Designing a minibinder against phage Mu protein F like protein

Target sequence: MVKQNKAYWKKRIKQEQKYMERATNIPQLKAYYQQAVDEIQEKIDAEYTRLDKLGFNAKDVKNVDIRRYEQEAKEAVAQADRIRKELGRNARRSDFTDEVNDRLTIYNATMRINRLEYLKSRSALSLVKAGVKVIGKMTAQLFSKYVNEFKRQAGILGRTFQHMGADRIIKHVLAQTDGATFSERVWKNTDELKARLDVLLTNNQIQGNNPDVIARRLRDLVSDQFANQAQYVTERLARTESTRLIGEAQKESYKKYGIKFVKWIAESSACDFCENIAHGGKDGEGVYKLDKVPAYPQHPNCMCSLAAYEE

Starting binder: HFSRNFRRYFREVKKILRKLLDRLVRLLLKFLVYVHNGEFNDETTKTAEEIEEVLEEIEFELELI

A model of the two together, with the target as the first chain:
């Protein structure tokens, strides 16, 4: 039988810290926001330094009766709403004639006359698309992290792995923290990023300068300021939710296997608050009853963990 | 004028996308559990078909903007 002596805990703590550093990353999310940044930079170029990619020149766009195409866009939305109400599903492009779909395309191109508002709208689309991909990837990753941690704890405890029921996994992945699910936080991050981008685009749009100069400045600001913020808020959410799901799997494992005490293992660079938890509890050793251990994550970017403690 | 219509339209589409994504997340989790448990039955197939339908609805809403 393995005793939990000082040598055991020195090794265990180091192993847990290394594990949490690796397990709380979702590196694919950076690529989704890099794609959005690349799209935004291309749209800046299209709106300031070159002609409309839809094949219209400035003369063609000026001659378009925007009110006619706006009315047809409203009619298409009304048709989409009828489909939703009558058929119980959302509309698809195949629900409309080629003529209607072509006119919606012309309407979107015509809106390019207002370059700033068009750029804001299309840039927001890029952020929304990134958010959709983030939500999908996080769903699969948080499920995997929960299940893998449950397996890992069974191995550590020398027990036979048994799966949790679907309802319990879904409950933990979709749990609210501070009133929001992880997917709601992706939408909040998207709104914040949109607001920051709108300010950036508005404040730097026109000084009577050459459009190429304006486009270069906007691209530099996007790559230097906006991209870093987008990556940071996404990494923070991924790490925080990964730690939460791993912690839920740990607690459910300990309940399942009859573990009464747990040890709080602070990450290697823990904040003072998490470090104090690690030195609190029974005899100042970070040991708590399972139903009395502090909740975690304690803060964004937390990578603290639990381990089973046996007297 | 045009900016007002554009902003209202985007907000409405975003509300629909949030609902579709909430449904997608639940379907994905259900599907992942079936796959993890080795359950390849009619419910698994139906769930996959619903995921495809939701993805098509999301694509349309993104194109509408």
């Amino acid at each position: 039988m393995v005793k939990q002596n000082k040598a055991y805990w020195k090794k265990r703590i180091k192993q847990e810290q290394k594990y949490m550093e690796r397990a709380t990353n979702i590196p694919q999310l950076k690529a989704y926001y890099q794609q959005a940044v690349d799209e935004i930079q291309e749209k800046i170029d299209a709106e300031y330094t070159r002609l409309d990619k839809l094949g219209f020149n400035a003369k063609d766009v000026k001659n378009v009766d925007i009110r006619r195409y706006e009315q047809e866009a409203k009619e298409a939305v009304a048709q989409a709403d009828r489909i939703r109400k009558e058929l119980g599903r959302n509309a698809r492009r195949s629900d409309f004639t080629d003529e209607v779909n072509d006119r919606l395309t012309i309407y979107n191109a015509t809106m390019r006359i207002n370059r700033l508002e068009y750029l804001k709208s299309r840039s927001a689309l890029s952020l929304v698309k990134a958010g959709v991909k983030v939500i999908g990837k996080m769903t699969a990753q948080l499920f995997s992290k929960y299940v893998n941690e449950f397996k890992r704890q069974a191995g550590i405890l020398g027990r036979t792995f048994q799966h949790m029921g679907a309802d319990r996994i879904i409950k933990h992945v979709l749990a609210q923290t501070d009133g929001a699910t992880f997917s709601e936080r992706v939408w909040k991050n998207t709104d914040e990023l949109k607001a920051r981008l709108d300010v950036l685009l508005t404040n730097n749009q026109i000084q009577g300068n050459n459009p190429d100069v304006i486009a270069r400045r906007l691209r530099d600001l996007v790559s230097d300021q906006f991209a870093n913020q987008a990556q940071y808020v996404t990494e923070r959410l991924a790490r925080t939710e990964s730690t939460r799901l791993i912690g839920e799997a740990q607690k459910e494992s300990y309940k399942k296997y009859g573990i009464k005490f747990v040890k709080w293992i602070a990450e290697s660079s823990a904040c003072d608050f998490c470090e104090n938890i690690a030195h609190g509890g029974k005899d100042g050793e970070g040991v708590y009853k399972l139903d009395k251990v502090p909740a975690y994550p304690q803060h964004p970017n937390c990578m603290c963990s639990l381990a089973a403690y046996e007297e | 004028h045009f900016s007002r219509n554009f902003r209202r339209y985007f907000r409405e589409v975003k509300k629909i996308l949030r609902k579709l994504l909430d449904r997608l997340v639940r379907l994905l989790l259900k599907f992942l559990v079936y796959v993890h448990n080795g359950e390849f039955n009619d419910e698994t197939t139906k769930t996959a078909e619903e995921i495809e339908e939701v993805l098509e609805e999301i694509e349309f809403e993104l194109e509408l903007i």

All structures and binding effects described here are computational predictions, not experimental measurements.

1. Q: In the binder's first helix, L20 grazes target N90, while H36 rests against target F143 and V147. What does L20T/H36L do?

A: Predicted affinity is essentially unchanged, so the starting binder remains the parent sequence, the best design so far. T20 finds no lasting partner, and L36 keeps both of histidine's contacts. Leucine appears to be an adequate substitute on this hydrophobic patch.

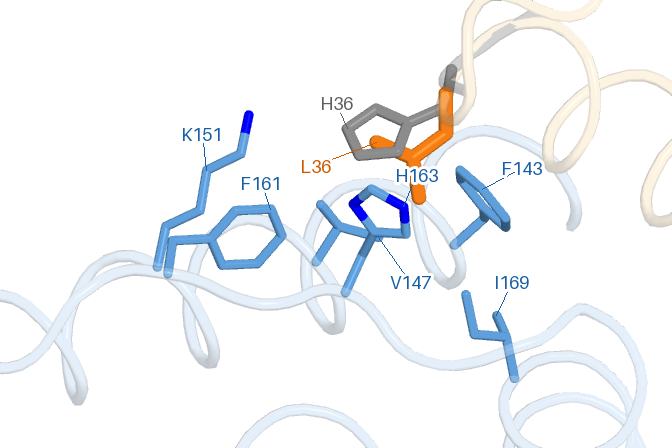
H36L near target F143 and V147, with the old side chain gray, the new one orange and target residues blue. In every panel, a dashed line is a polar contact in that particular model; only those that persist from model to model count as bonds in the text.

2. Q: What if the same two binder positions take charges, in L20E/H36R?

A: The design scores far below the parent sequence and yields no reliable bound structure. Arginine may be ill suited to the nonpolar target pair F143 and V147, but either mutation could be responsible.

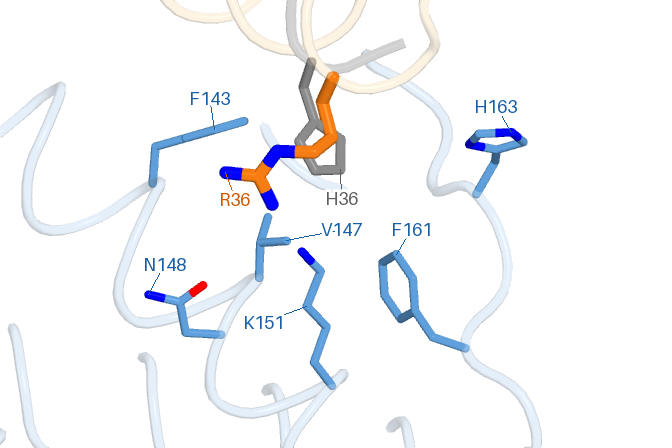
H36R with target F143, V147 and K151.

3. Q: How does H36S fare alone, putting a small polar side chain beside target F143 and V147?

A: Predicted affinity falls. S36 still meets F143 but misses V147, and binder L21 loses target I135. Serine is probably too short to cover a patch that histidine and leucine both span.

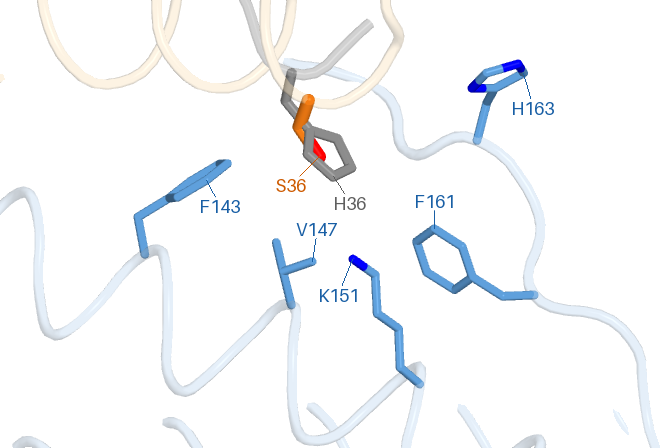
H36S with target F143 and V147.

4. Q: E57, in the binder's second helix, lies against target N90 and hydrogen-bonds to its backbone. What follows from removing the charge with E57Q?

A: The calculation sees little difference, and the mutation is not kept. Q57 has no persistent contact, while binder F2 picks up target N114. The link to N90 seems dispensable.

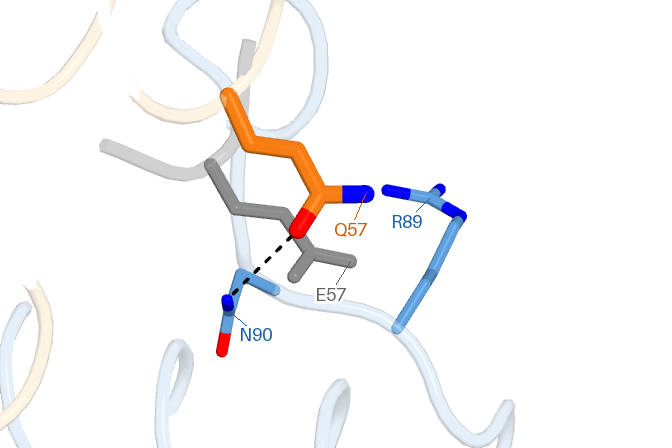
E57Q beside target R89 and N90.

5. Q: Binder V33 touches target A166, and L62, in the second helix, touches target L125 and K129. What comes of enlarging both with V33Y/L62W?

A: This design underperforms in silico. Y33 meets target G165 and A166 and hydrogen-bonds to the M164 backbone, while W62 lies over target A124, L125 and V128. These contacts do not explain the decline, and neither mutation is tested alone.

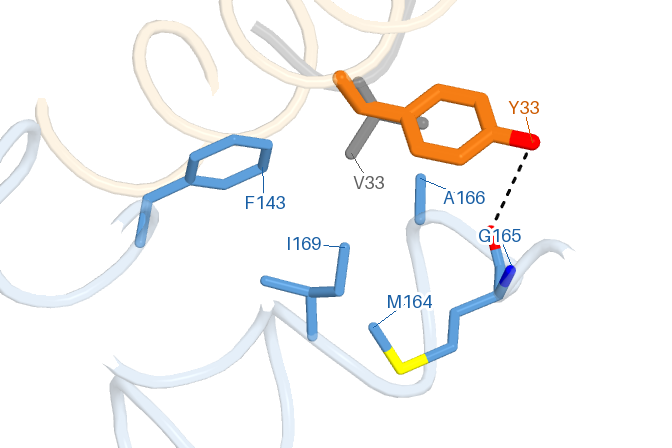
V33Y with target M164, G165 and A166.

6. Q: I16, in the binder's first helix, only brushes target N90. What is the effect of I16R?

A: The predicted effect is negative. R16 sits against target R84, bringing like charges together, and their repulsion is the likely cost.

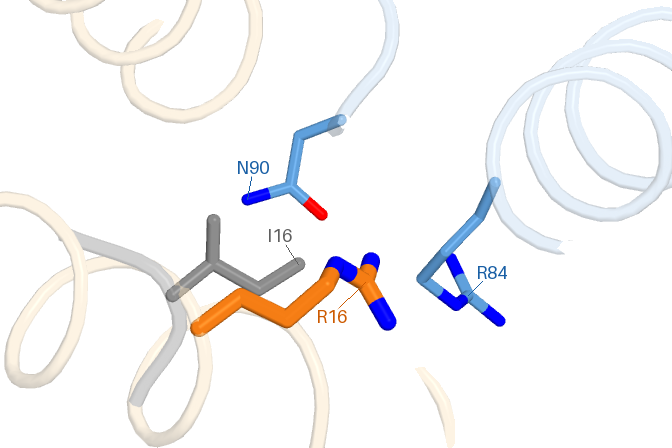
I16R near target R84 and N90.

7. Q: In the first helix, binder F10 lies against target A124, V128 and K194, and L32 against target A140 and F143. How does F10I/L32I compare?

A: It is strongly disfavored by the calculation, which cannot place the binder with any certainty. Isoleucine is hydrophobic too, but it branches close to the backbone and may fit these sites poorly. The blame cannot be divided between the mutations.

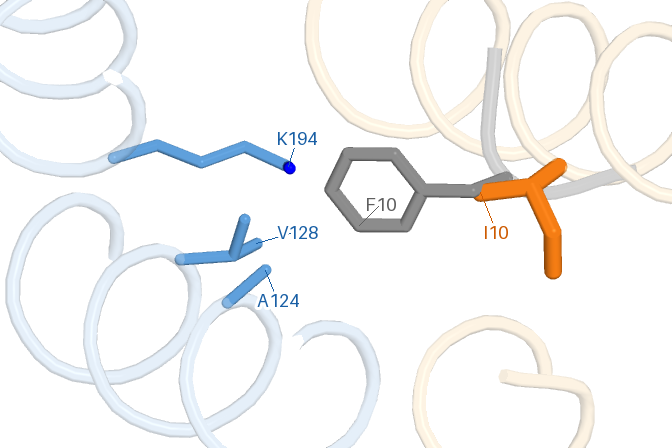
F10I, laid onto the earlier design's pose, with target A124, V128 and K194.

8. Q: Binder L24, in the first helix, has no regular partner, and V33 touches target A166. What happens with L24Y/V33T?

A: Predicted affinity rises, and this becomes the parent sequence. Y24 skims target G136, while T33 keeps A166 and adds target I169; binder K30 also reaches A166. Threonine, similar in size to valine but more polar, may suit this spot beside a target loop, though the gain belongs to the pair.

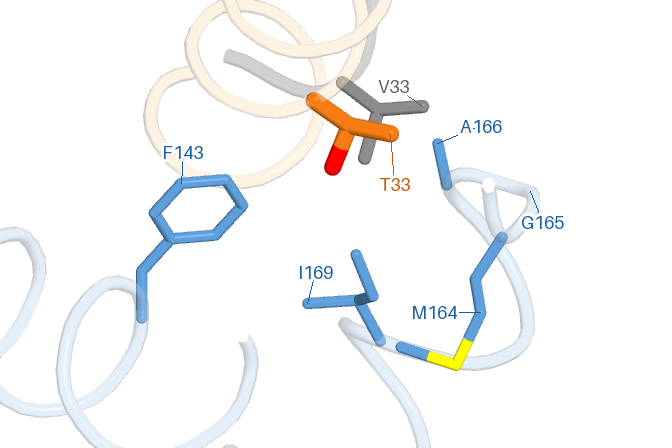
V33T with target G165, A166 and I169.

9. Q: Binder H36 still rests on target F143 and V147. What does the larger ring of H36Y do?

A: The design scores level with the parent sequence, which stays. Y36 holds both contacts and adds target F161, but binder N37 loses its hydrogen bond to target H163. Gain and loss may cancel.

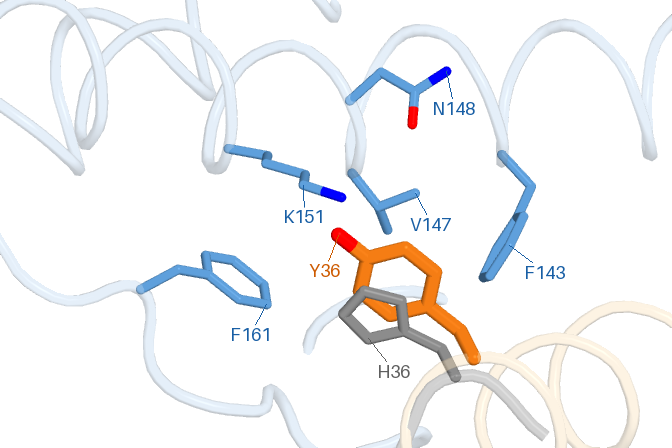
H36Y, with the old binder laid onto the new pose, near target F143, V147 and F161.

10. Q: In the first helix, binder K14 leans on target W187 and forms a salt bridge with target D191, while K30 touches target A166. How does K14E/K30M fare?

A: Predicted affinity hardly moves, and neither mutation is retained. E14 sits near the like-charged D191 but touches target V128 and forms a salt bridge with target K194; M30 keeps A166. With both charges available nearby, position 14 can apparently switch partners.

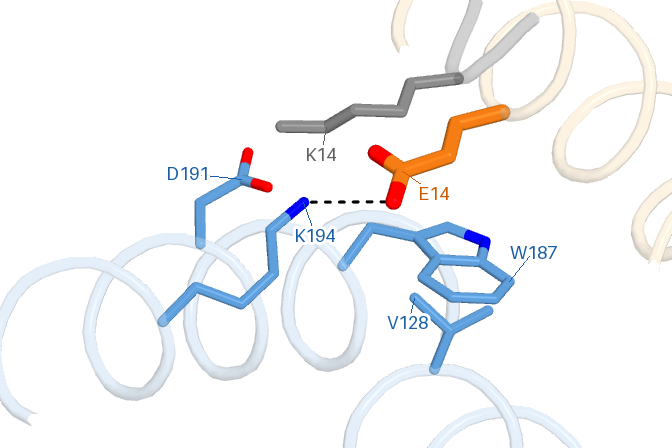
K14E among target V128, W187, D191 and K194.

11. Q: F2, in the binder's N-terminal loop, now contacts target M111, N114 and E117. What is the result of F2L?

A: It outperforms the parent sequence in silico and replaces it. L2 makes only a glancing contact with target R112. At the other end, binder L62 trades target L125 for K129, and I65 regains a backbone hydrogen bond to target R122. The smaller residue may let the binder settle differently, but its own contacts do not explain the gain.

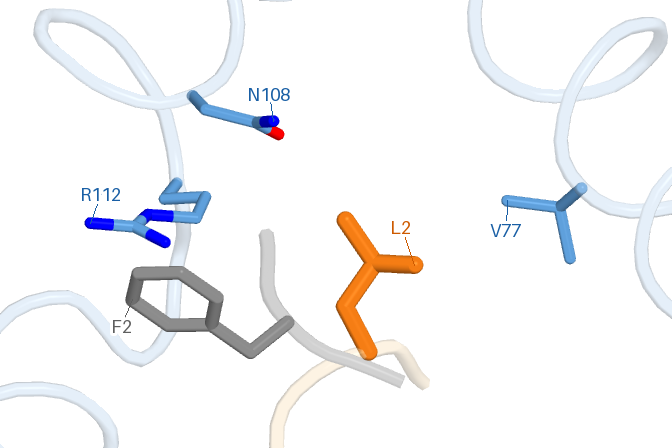
F2L, with the old binder laid onto the new pose, near target N108 and R112.

12. Q: Binder Y24 lightly touches target G136. What does Y24R change?

A: The calculation disfavors it. R24 brushes target V132 and G136, while binder K14 loses target W187 and V25 gains target F182. A charge may be unwelcome beside this nonpolar surface, although such faint contacts are thin evidence.

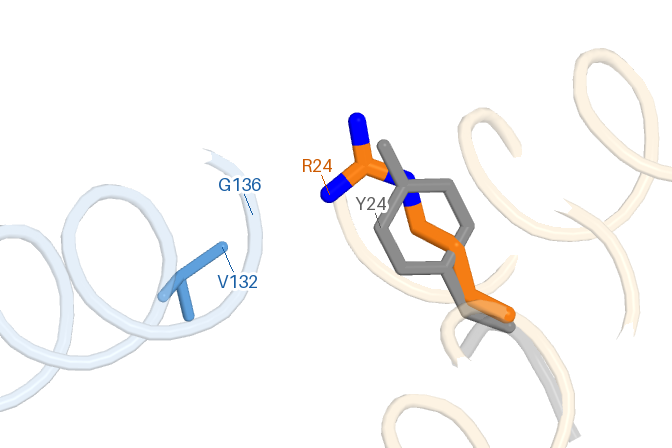
Y24R, with the old binder laid onto the new pose, beside target V132 and G136.

13. Q: R7, early in the binder's first helix, grazes target E117. What comes of reversing its charge with R7E?

A: The predicted effect is neutral, so R7 stays. E7 forms a salt bridge with target K194 but also approaches the negative target D198, so attraction and repulsion may offset each other.

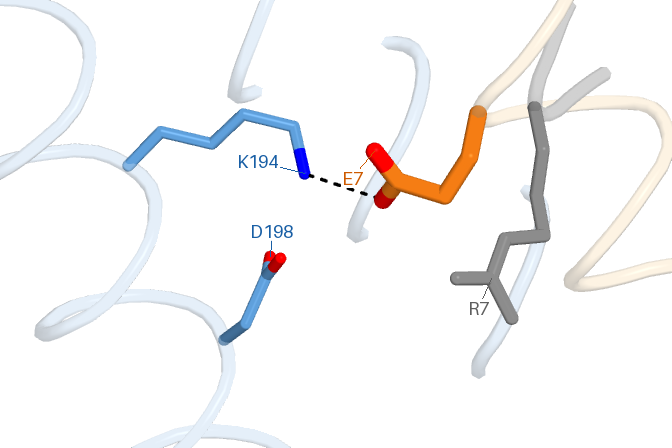
R7E, with the old binder laid onto the new pose, near target K194 and D198.

14. Q: In the first helix, binder F6 contacts target Y118 and S121, and F10 contacts target A124, V128 and K194. What happens when F6Y/F10Y adds a hydroxyl to each ring?

A: The design scores above the parent sequence and takes its place. Y6 keeps S121 but not Y118. Y10 preserves phenylalanine's contacts and adds a hydrogen bond to target D191. That bond is a plausible reason, though neither mutation is isolated.

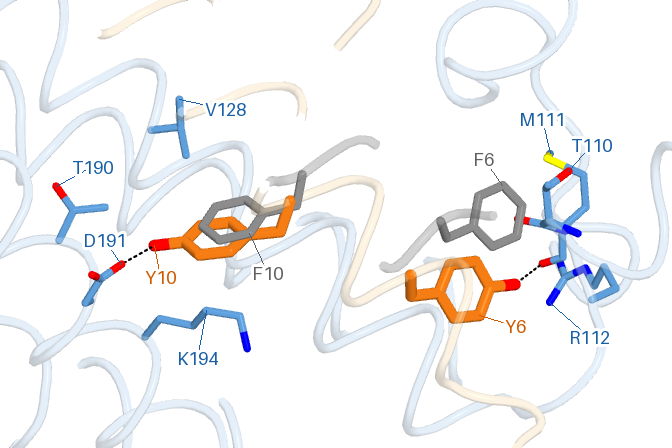
F6Y/F10Y with target residues including V128, D191 and K194.

15. Q: Binder D22, in the first helix, brushes target S183. The terminal I65 touches target L125 and hydrogen-bonds through its backbone to target R122. How does D22E/I65M compare?

A: Predicted affinity falls, and the parent sequence stands. The binder shifts position, E22 has no lasting contact, and M65 lies against target L125 and V128 without the R122 bond. Losing that anchor may matter, but either mutation could drive the shift.

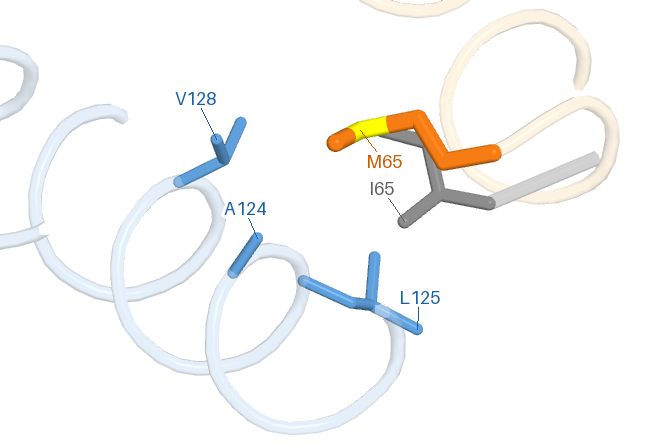
I65M, with the old binder laid onto the new pose, near target A124, L125 and V128.

The best design overall is design 14, carrying F2L/F6Y/F10Y/L24Y/V33T. It scores far above the starting binder, and its interface is predicted with confidence.

Final binder: HLSRNYRRYYREVKKILRKLLDRYVRLLLKFLTYVHNGEFNDETTKTAEEIEEVLEEIEFELELI

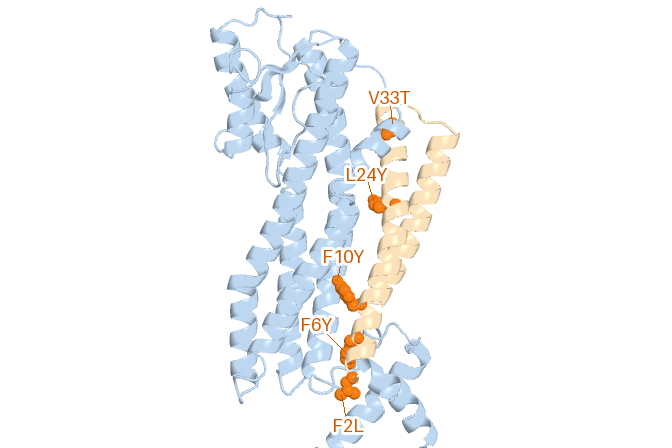
The final complex, with the target pale blue, the binder pale orange and side chains that differ from the start as orange spheres.

The predictions favor a long first helix presenting hydrophobic side chains to the target's helices. Binder L17, L21, V25, L28, L29 and L32 cover a surface including target V132, I135, T139, F143, L174 and W187, though of these binder positions only 32 is varied. Position 10 appears to suit an aromatic ring over target V128, with tyrosine also reaching D191. Position 36 wants an uncharged side chain large enough to span target F143 and V147. The favored combination also has leucine at 2, tyrosine at 6 and 24, and a compact threonine at 33. Binder N37 and the I65 backbone supply hydrogen bonds to target H163 and R122, while positions 7 and 14 seem to tolerate either charge.

The calculations argue against arginine at 16 or 24, serine at 36, and the pairs L20E/H36R, F10I/L32I, V33Y/L62W and D22E/I65M.